Editing an antibody Fv against a Chitinophaga response regulator receiver protein

The target was a response regulator receiver protein from Chitinophaga: MQKPLLLLIKDTTREKIENEEILYATVEKHYTKIVLINDRNFIVRTSLRRFEKRLPPNLFIRIHKNYIVCLRHIRYVDTVVTMKNGEPLPISKEFKESFLSNFDII

The starting Fv, with heavy (HC) and light (LC) chains each numbered sequentially: VH: EVQLQQSGPELVKPGASVKMSCKASGYTFTSYWTHWVKQKPGQGLEWIGFIYAKIDYAKYNEKFKGKATLTSDKSSSTAYMELSSLTSKDSAVYYCARFDFSYIRIDYWGQGTTLTVSS VL: DVLMTQTPLSLPVSLGDQASISCRSSQSVADSDGVNLLEWYLQKPGQSPKLLIYKASKRFSGVPDRFSGSGSGTDFTLKISRVEAEDLGVYYCFQNLHYPFTFGGGTKLEIK

Folding the sequences together gives this model.
Amino acid sequence: MQKPLLLLIKDTTREKIENEEILYATVEKHYTKIVLINDRNFIVRTSLRRFEKRLPPNLFIRIHKNYIVCLRHIRYVDTVVTMKNGEPLPISKEFKESFLSNFDII
Amino acid sequence: EVQLQQSGPELVKPGASVKMSCKASGYTFTSYWTHWVKQKPGQGLEWIGFIYAKIDYAKYNEKFKGKATLTSDKSSSTAYMELSSLTSKDSAVYYCARFDFSYIRIDYWGQGTTLTVSS
Amino acid sequence: DVLMTQTPLSLPVSLGDQASISCRSSQSVADSDGVNLLEWYLQKPGQSPKLLIYKASKRFSGVPDRFSGSGSGTDFTLKISRVEAEDLGVYYCFQNLHYPFTFGGGTKLEIK
């Protein structure tokens, strides 16, 4: 069981974020952007690879070198992954088979 | 301030193609979808599709596949729609509109481009 | 395709009246979290549509509080508590959950 996150929001104040609140995480310049289901996001100074290691692997899957998604918050999958907020995210060839293995495809 | 500025009216003959534009300003173009919507004179609204420039992804209403082609230019923050093999049924006002993922809504619309297809 | 049926097609009112417009969908437009992805627009003559309500009940910035949206699943209502001249035009509902996204046929709010 992975622990919830404490993310720095201002000076020394941190906010607790449950893993299930995270919609997806992505690279943004020199940071990782964490997008939440409640229209909020956080910018943290870490690589996406390092951030990925902090997330429950049964809930979060890499779909692209620049994107990690929460499986519970996927709306549609076709040539892209559409999240519950409607945003389509790219699936790269390297990650496609591993991503799809998380589903019973009928 | 958020603005979507559409190209001017078009008068074209049947069988031709037309490419219209929608220039975004006052926001980061690549952070939003741009929808395209058709409205025939005195009639309702019909969704054509969207373009998401961030990942160069277009999604179409099946009714408009083969008719409409959606593209974008990130450097000019401009979305384009090309309509091909024009007929009188394509005469309409065409709108572009911005989709905001944070609120999951279409919030701002362009002023519309009037297309008239006449022999 | 999700069919969006608006009633009435035309709604004549006197200024100051309450107006009520119905939108029914052929499928639920609520997502797996129960969020209703249903919007209301007003299109005044010669203008582009303008957002009034999103997520069935949330007013867009600058929309007067005389506009209210309610409903869930397949049945939605837009109410105007006291109609003003600036409220006249055609109202559309719109669902943005199911592809293709679809609009209602419109309801014209006009003076008796």

All structures and effects on binding described here came from computation, not experiment.

Predicted binding after HC Y57W and LC D31E deteriorated. HC Y57, in CDR-H2, had hydrogen bonded to target D78 and rested against V80 and P88, while LC D31, in CDR-L1, had formed a salt bridge with target R75. Tryptophan is bulkier and lacks the hydroxyl, and glutamate holds its charge farther out. Either might have spoiled the fit, but the variant could not be placed reliably, and the starting Fv remained the working design.

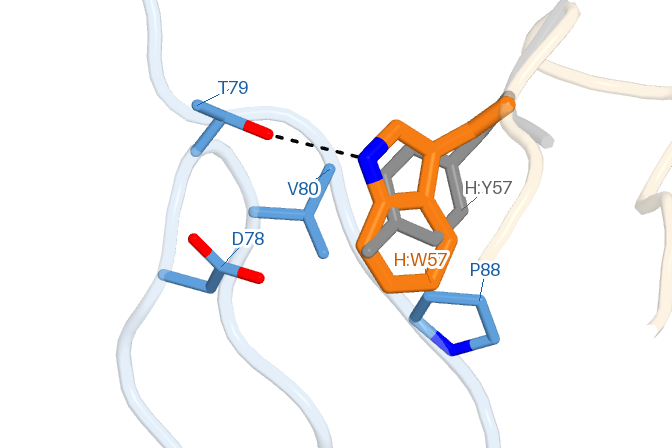
HC Y57W near target D78, T79, V80 and P88, with the old side chain gray, the new one orange and target residues blue. Only one of the repeated predictions is pictured each time, with dashes for its possible hydrogen bonds; the description keeps to bonds found in a majority of the models.

The next variant combined HC F101T with LC D31E, and its predicted affinity fell sharply. HC F101, in CDR-H3, had lain against target G86, E87 and P88, a stretch that a small threonine would struggle to cover. The modelled complex was too uncertain to separate this from the repeated edit to the R75 salt bridge.

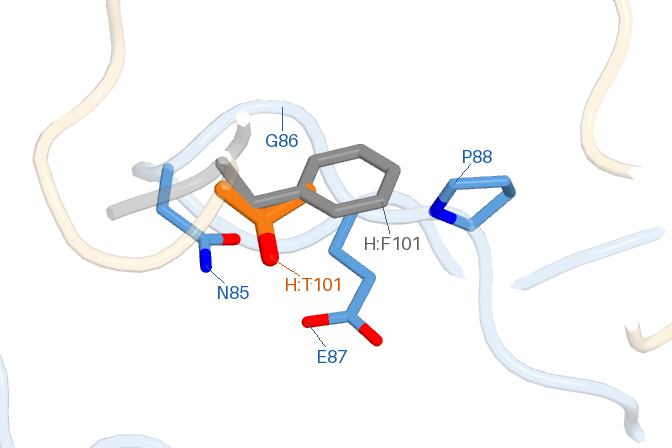
HC F101T beside target N85, G86, E87 and P88.

The HC S102D and LC L97Y form was predicted to grip the target far less tightly. HC S102 had only grazed target D39, and an aspartate there would bring like charges together. LC L97, in CDR-L3, had leaned on target R75 and made a backbone hydrogen bond to Y76, an arrangement that a large ring might disturb. No dependable structure emerged to check either idea.

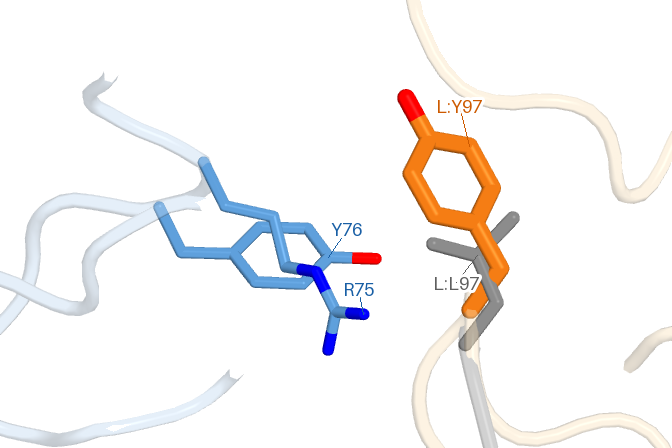
LC L97Y beside target R75 and Y76.

HC I55Y with LC N96Q probably impaired binding, according to the prediction. HC I55 had sat against target P88, L89 and P90, a nonpolar patch suited to isoleucine, whereas LC N96 had just brushed target R75. Tyrosine adds bulk and a polar tip, but with the variant's position unresolved, the cause stayed open.

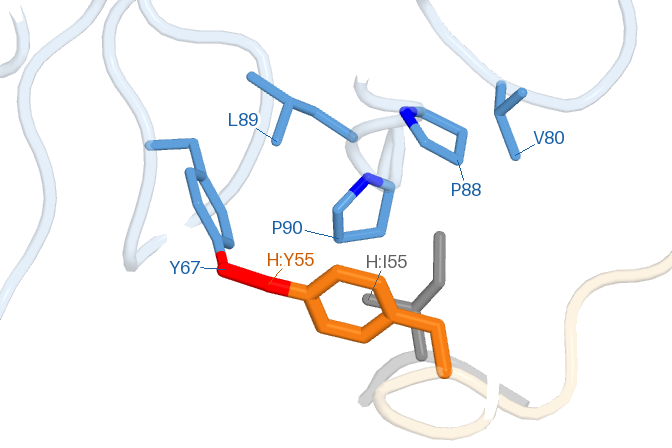
HC I55Y among target Y67, V80, P88, L89 and P90.

Modelled binding after HC D100N and LC N96H improved. HC 100, in CDR-H3, had no persistent contact with the target before or after, and LC H96 lacked even the asparagine's faint touch on R75. The contacts therefore did not explain the gain, though an effect on loop shape or overall charge was conceivable. Both edits entered the working design.

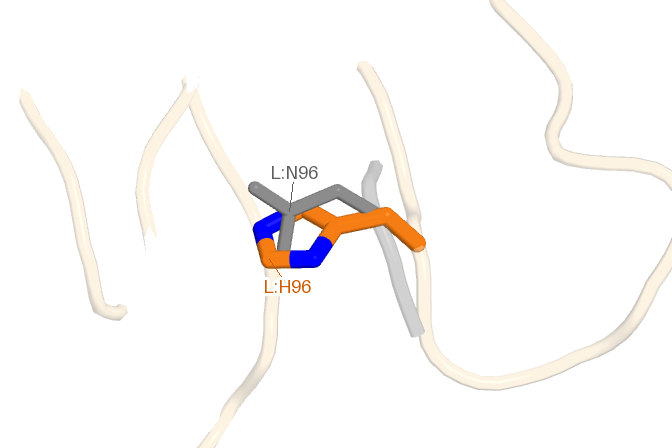
LC N96H, with no target residue close enough to be drawn.

With HC S102F and LC Y99F, predicted affinity fell. HC F102 pressed against target D39, and LC F99 kept the tyrosine's packing on target Y76. Elsewhere, HC W33 gained a hydrogen bond to the target's G86 backbone and HC I55 reached V80, while HC F50 lost contact with P88. A greasy ring beside a carboxylate may have been costly, as may the missing hydroxyl. Neither edit was kept.

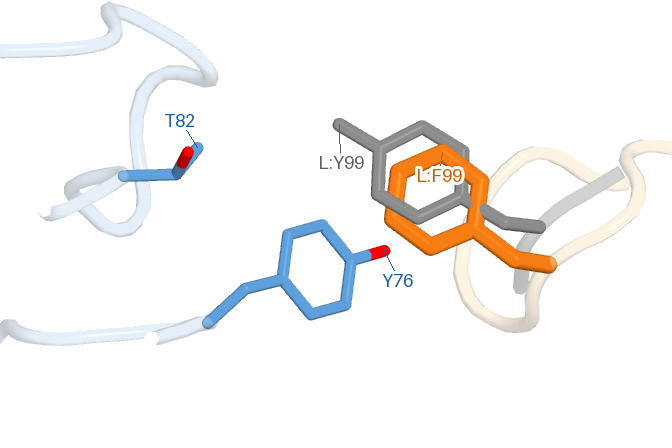
LC Y99F beside target Y76 and T82.

The LC D31T and LC Y99N form was expected to hold the target much more loosely. Threonine could not replace the salt bridge to target R75, and asparagine offered no ring to lay against Y76. Removing both features plausibly undermined the light chain's hold, although the model gave no trustworthy arrangement to inspect.

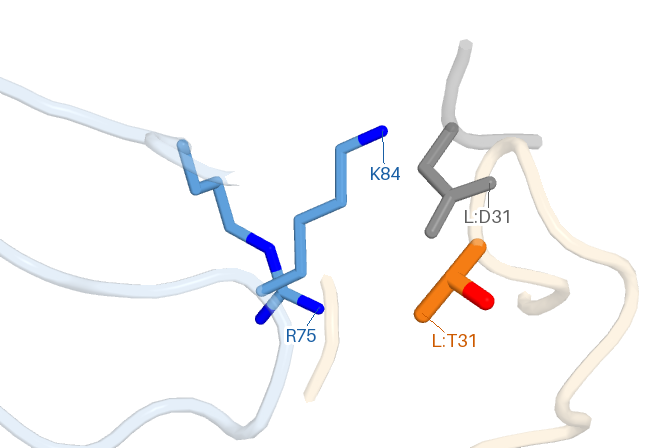
LC D31T near target R75 and K84.

HC I104L with LC D33P probably impaired binding severely in the model. HC I104 had touched target N85, and LC D33 had both packed against and salt bridged to target K84. Leucine is a modest change of shape, whereas proline removes the charge and constrains the CDR-L1 backbone. That made proline the likelier culprit, but the edits came together and the complex was poorly defined.

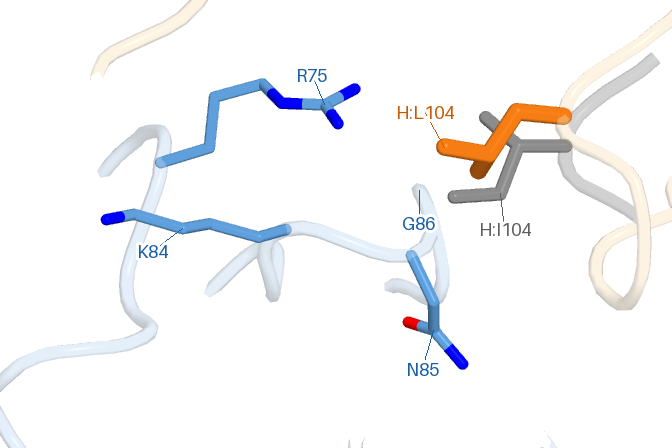
HC I104L near target R75, K84, N85 and G86.

Computed binding after HC Y57R and HC S102E deteriorated greatly. Arginine might in principle have paired with target D78, but it gave up the ring that had covered V80 and P88. Glutamate, like the earlier aspartate at HC 102, risked repelling target D39. The new contacts could not be read with confidence.

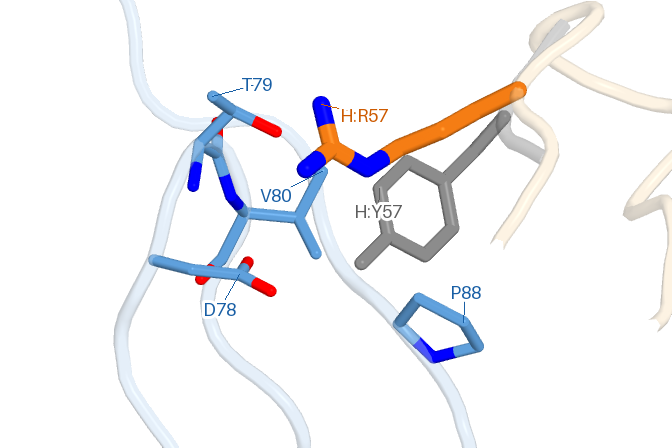
HC Y57R, with the variant laid onto the earlier design's pose, near target D78, T79, V80 and P88.

Another variant carried HC F101L and LC Y99W, and its predicted affinity dropped steeply. In the working design, HC F101 spanned target N85 through P88 and LC Y99 met target Y76. Both replacements were hydrophobic, one smaller and one larger, which suggested that shape mattered at one or both sites. No reliable binding geometry was found.

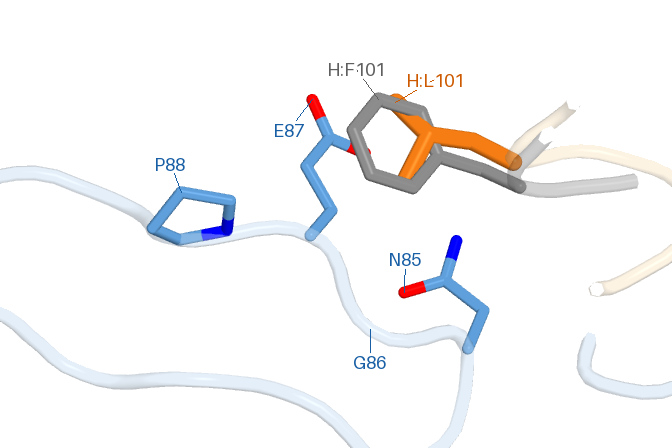
HC F101L beside target N85, G86, E87 and P88.

The HC Y57N and HC F101M form was predicted to grip far less tightly. It removed two rings that had both contacted target P88, and proline tends to pack well against aromatic faces. Flexible methionine may have been a poor substitute for a flat phenylalanine, though this variant also lacked a credible placement.

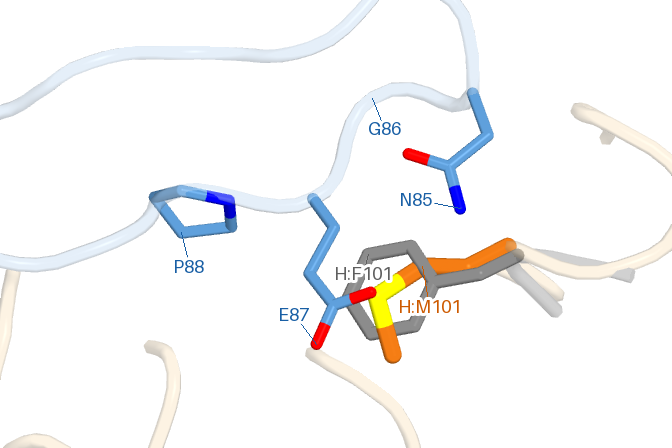
HC F101M beside target N85, G86, E87 and P88.

HC W33T with HC N100D probably improved binding by a wide margin, going by the model. The CDR-H1 tryptophan had packed against target G86 and P88, yet the threonine only skimmed P88. HC 100 returned to its original aspartate, still without lasting target contact. Removing bulk may have let neighboring loops settle, since HC S102 now hydrogen bonded to and packed against target D39, but neither edit was tested alone. This became the working design, with LC H96 retained.

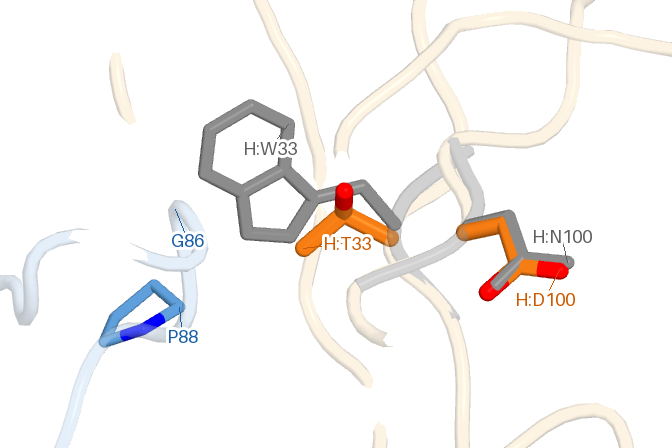
HC W33T and HC N100D, with target G86 and P88.

Predicted binding after HC Y57L and LC D33Y deteriorated badly. Leucine kept the packing on target V80 and P88 but lost the hydrogen bond to D78. LC Y33 still lay against target K84 and hydrogen bonded to H73 and the R72 backbone, but the salt bridge was gone, as was the hydrogen bond from HC S102 to target D39. The new bonds apparently could not make up for these losses.

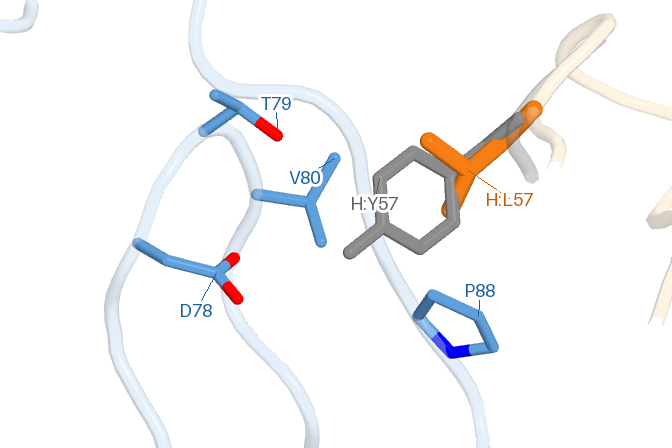
HC Y57L near target D78, T79, V80 and P88.

With HC Y57N and HC Y103R, computed affinity held steady. HC N57 touched target V80 but no longer D78 or P88. In CDR-H3, HC Y103 had made no consistent contact, whereas the arginine formed a salt bridge with target D39, and HC S102 stopped packing on that residue. The new charge pair may have offset the lost ring, and the variant showed that the tyrosine at HC 57 was not indispensable. The working design was unchanged.

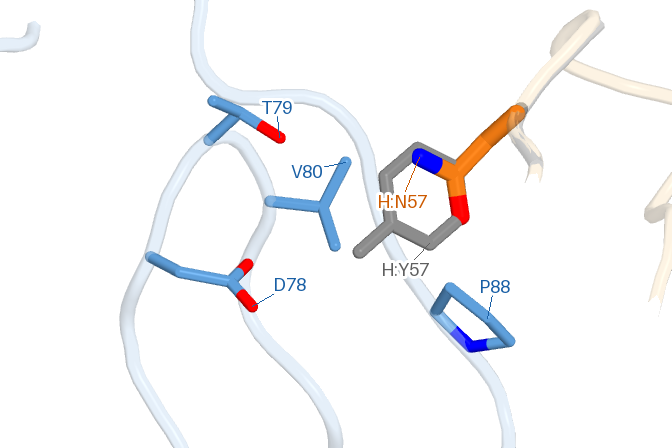
HC Y57N near target D78, T79, V80 and P88.

The HC S102R and HC I104V form was predicted to grip about as tightly as the working design. Arginine hydrogen bonded to the backbone of target D39, replacing the serine's hydrogen bond and packing without forming a salt bridge. The shorter valine still reached target N85. Similar contacts fitted the similar outcome, and neither edit was carried forward.

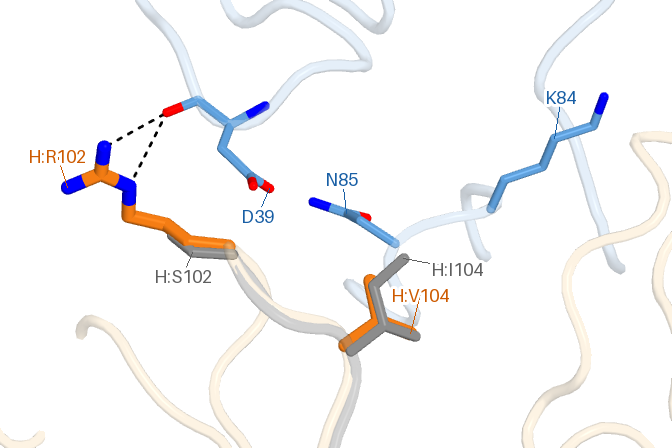
HC S102R and HC I104V near target D39, K84 and N85.

HC F101N with HC I104Y probably weakened binding a great deal, by the prediction. HC N101 hydrogen bonded to the backbone of target N85 and G86 and packed on N85 and E87, but no longer reached P88. HC Y104 kept the N85 contact and added packing and a backbone hydrogen bond at target K84, while HC S102 lost its hydrogen bond to target D39. Extra polar bonds seemed a poor trade for the phenylalanine's broad surface, although the bulkier tyrosine could also have contributed.

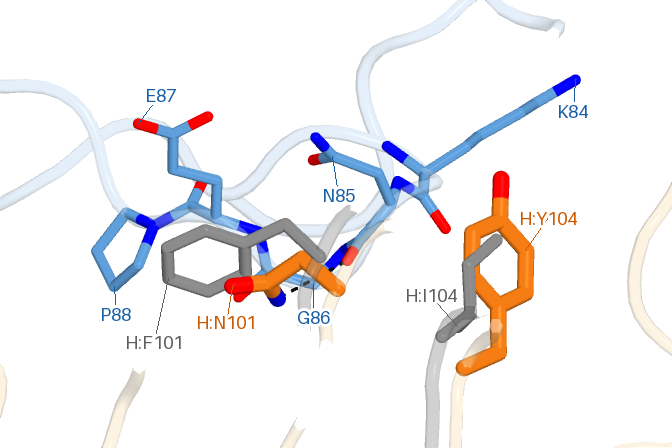
HC F101N and HC I104Y along target K84, N85, G86, E87 and P88.

Modelled binding after HC I55F and HC S102N remained comparable. HC F55 kept target L89 and P90 and exchanged P88 for Y67, while HC N102 stayed against target D39 without the hydrogen bond. The nonpolar patch evidently had room for a ring, so bulk alone was an unlikely explanation for the earlier result with tyrosine. The working design stayed as it was.

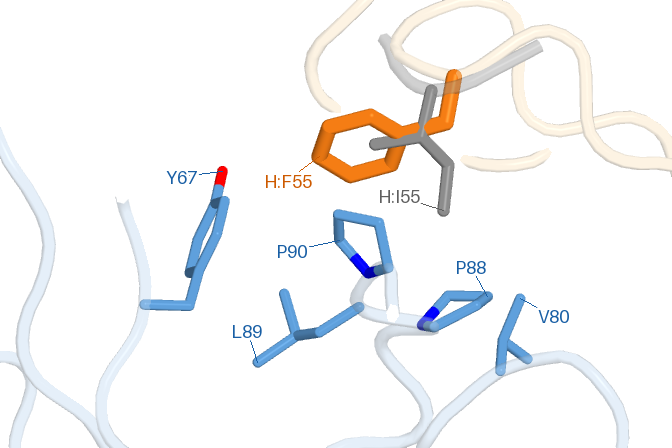
HC I55F among target Y67, V80, P88, L89 and P90.

The best design overall differed from the start only by HC W33T and LC N96H. It had a confidently modelled interface and was predicted to bind far better: VH: EVQLQQSGPELVKPGASVKMSCKASGYTFTSYTTHWVKQKPGQGLEWIGFIYAKIDYAKYNEKFKGKATLTSDKSSSTAYMELSSLTSKDSAVYYCARFDFSYIRIDYWGQGTTLTVSS VL: DVLMTQTPLSLPVSLGDQASISCRSSQSVADSDGVNLLEWYLQKPGQSPKLLIYKASKRFSGVPDRFSGSGSGTDFTLKISRVEAEDLGVYYCFQHLHYPFTFGGGTKLEIK

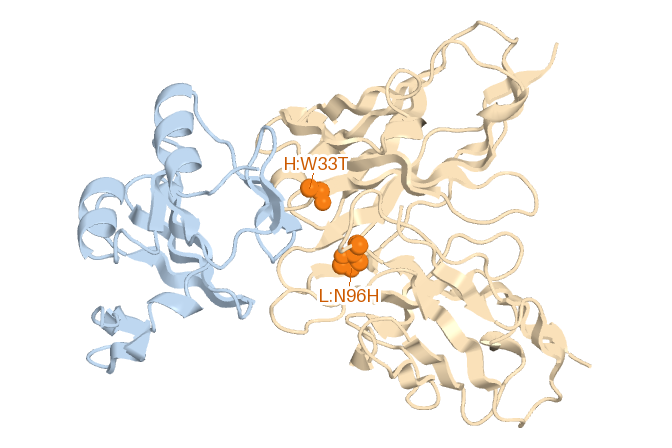
The final complex, with the target pale blue, the binder pale orange and side chains that differ from the start as orange spheres.

The predictions favored a binder that covered the target's N85 to P90 stretch with aromatic and nonpolar side chains. HC F50, Y52, I55, Y57 and F101 converged on target P88, with HC Y52 also hydrogen bonding to E87. Phenylalanine at HC 101 looked especially worth keeping, since every variant replacing it fared far worse, though always with a second edit. HC 55 accepted isoleucine or phenylalanine, and HC 104 isoleucine or valine. The best design had a small threonine at HC 33 and histidine at LC 96, neither of whose contributions was isolated.

Around that core, the predictions favored complementary charges: LC D31 for target R75, LC D33 for target K84 with a hydrogen bond from LC S32, and HC K59 for target D78, supported by HC Y57. LC L97 and Y99 supplied the packing at target R75 and Y76. Near target D39, serine, asparagine or arginine at HC 102 and arginine at HC 103 were all compatible with good predicted binding. The changes to avoid, as far as paired edits could show, were an acid at HC 102, replacement of either CDR-L1 aspartate, and alteration of LC L97 or Y99. Additional hydrogen bonds did not by themselves signal a better design.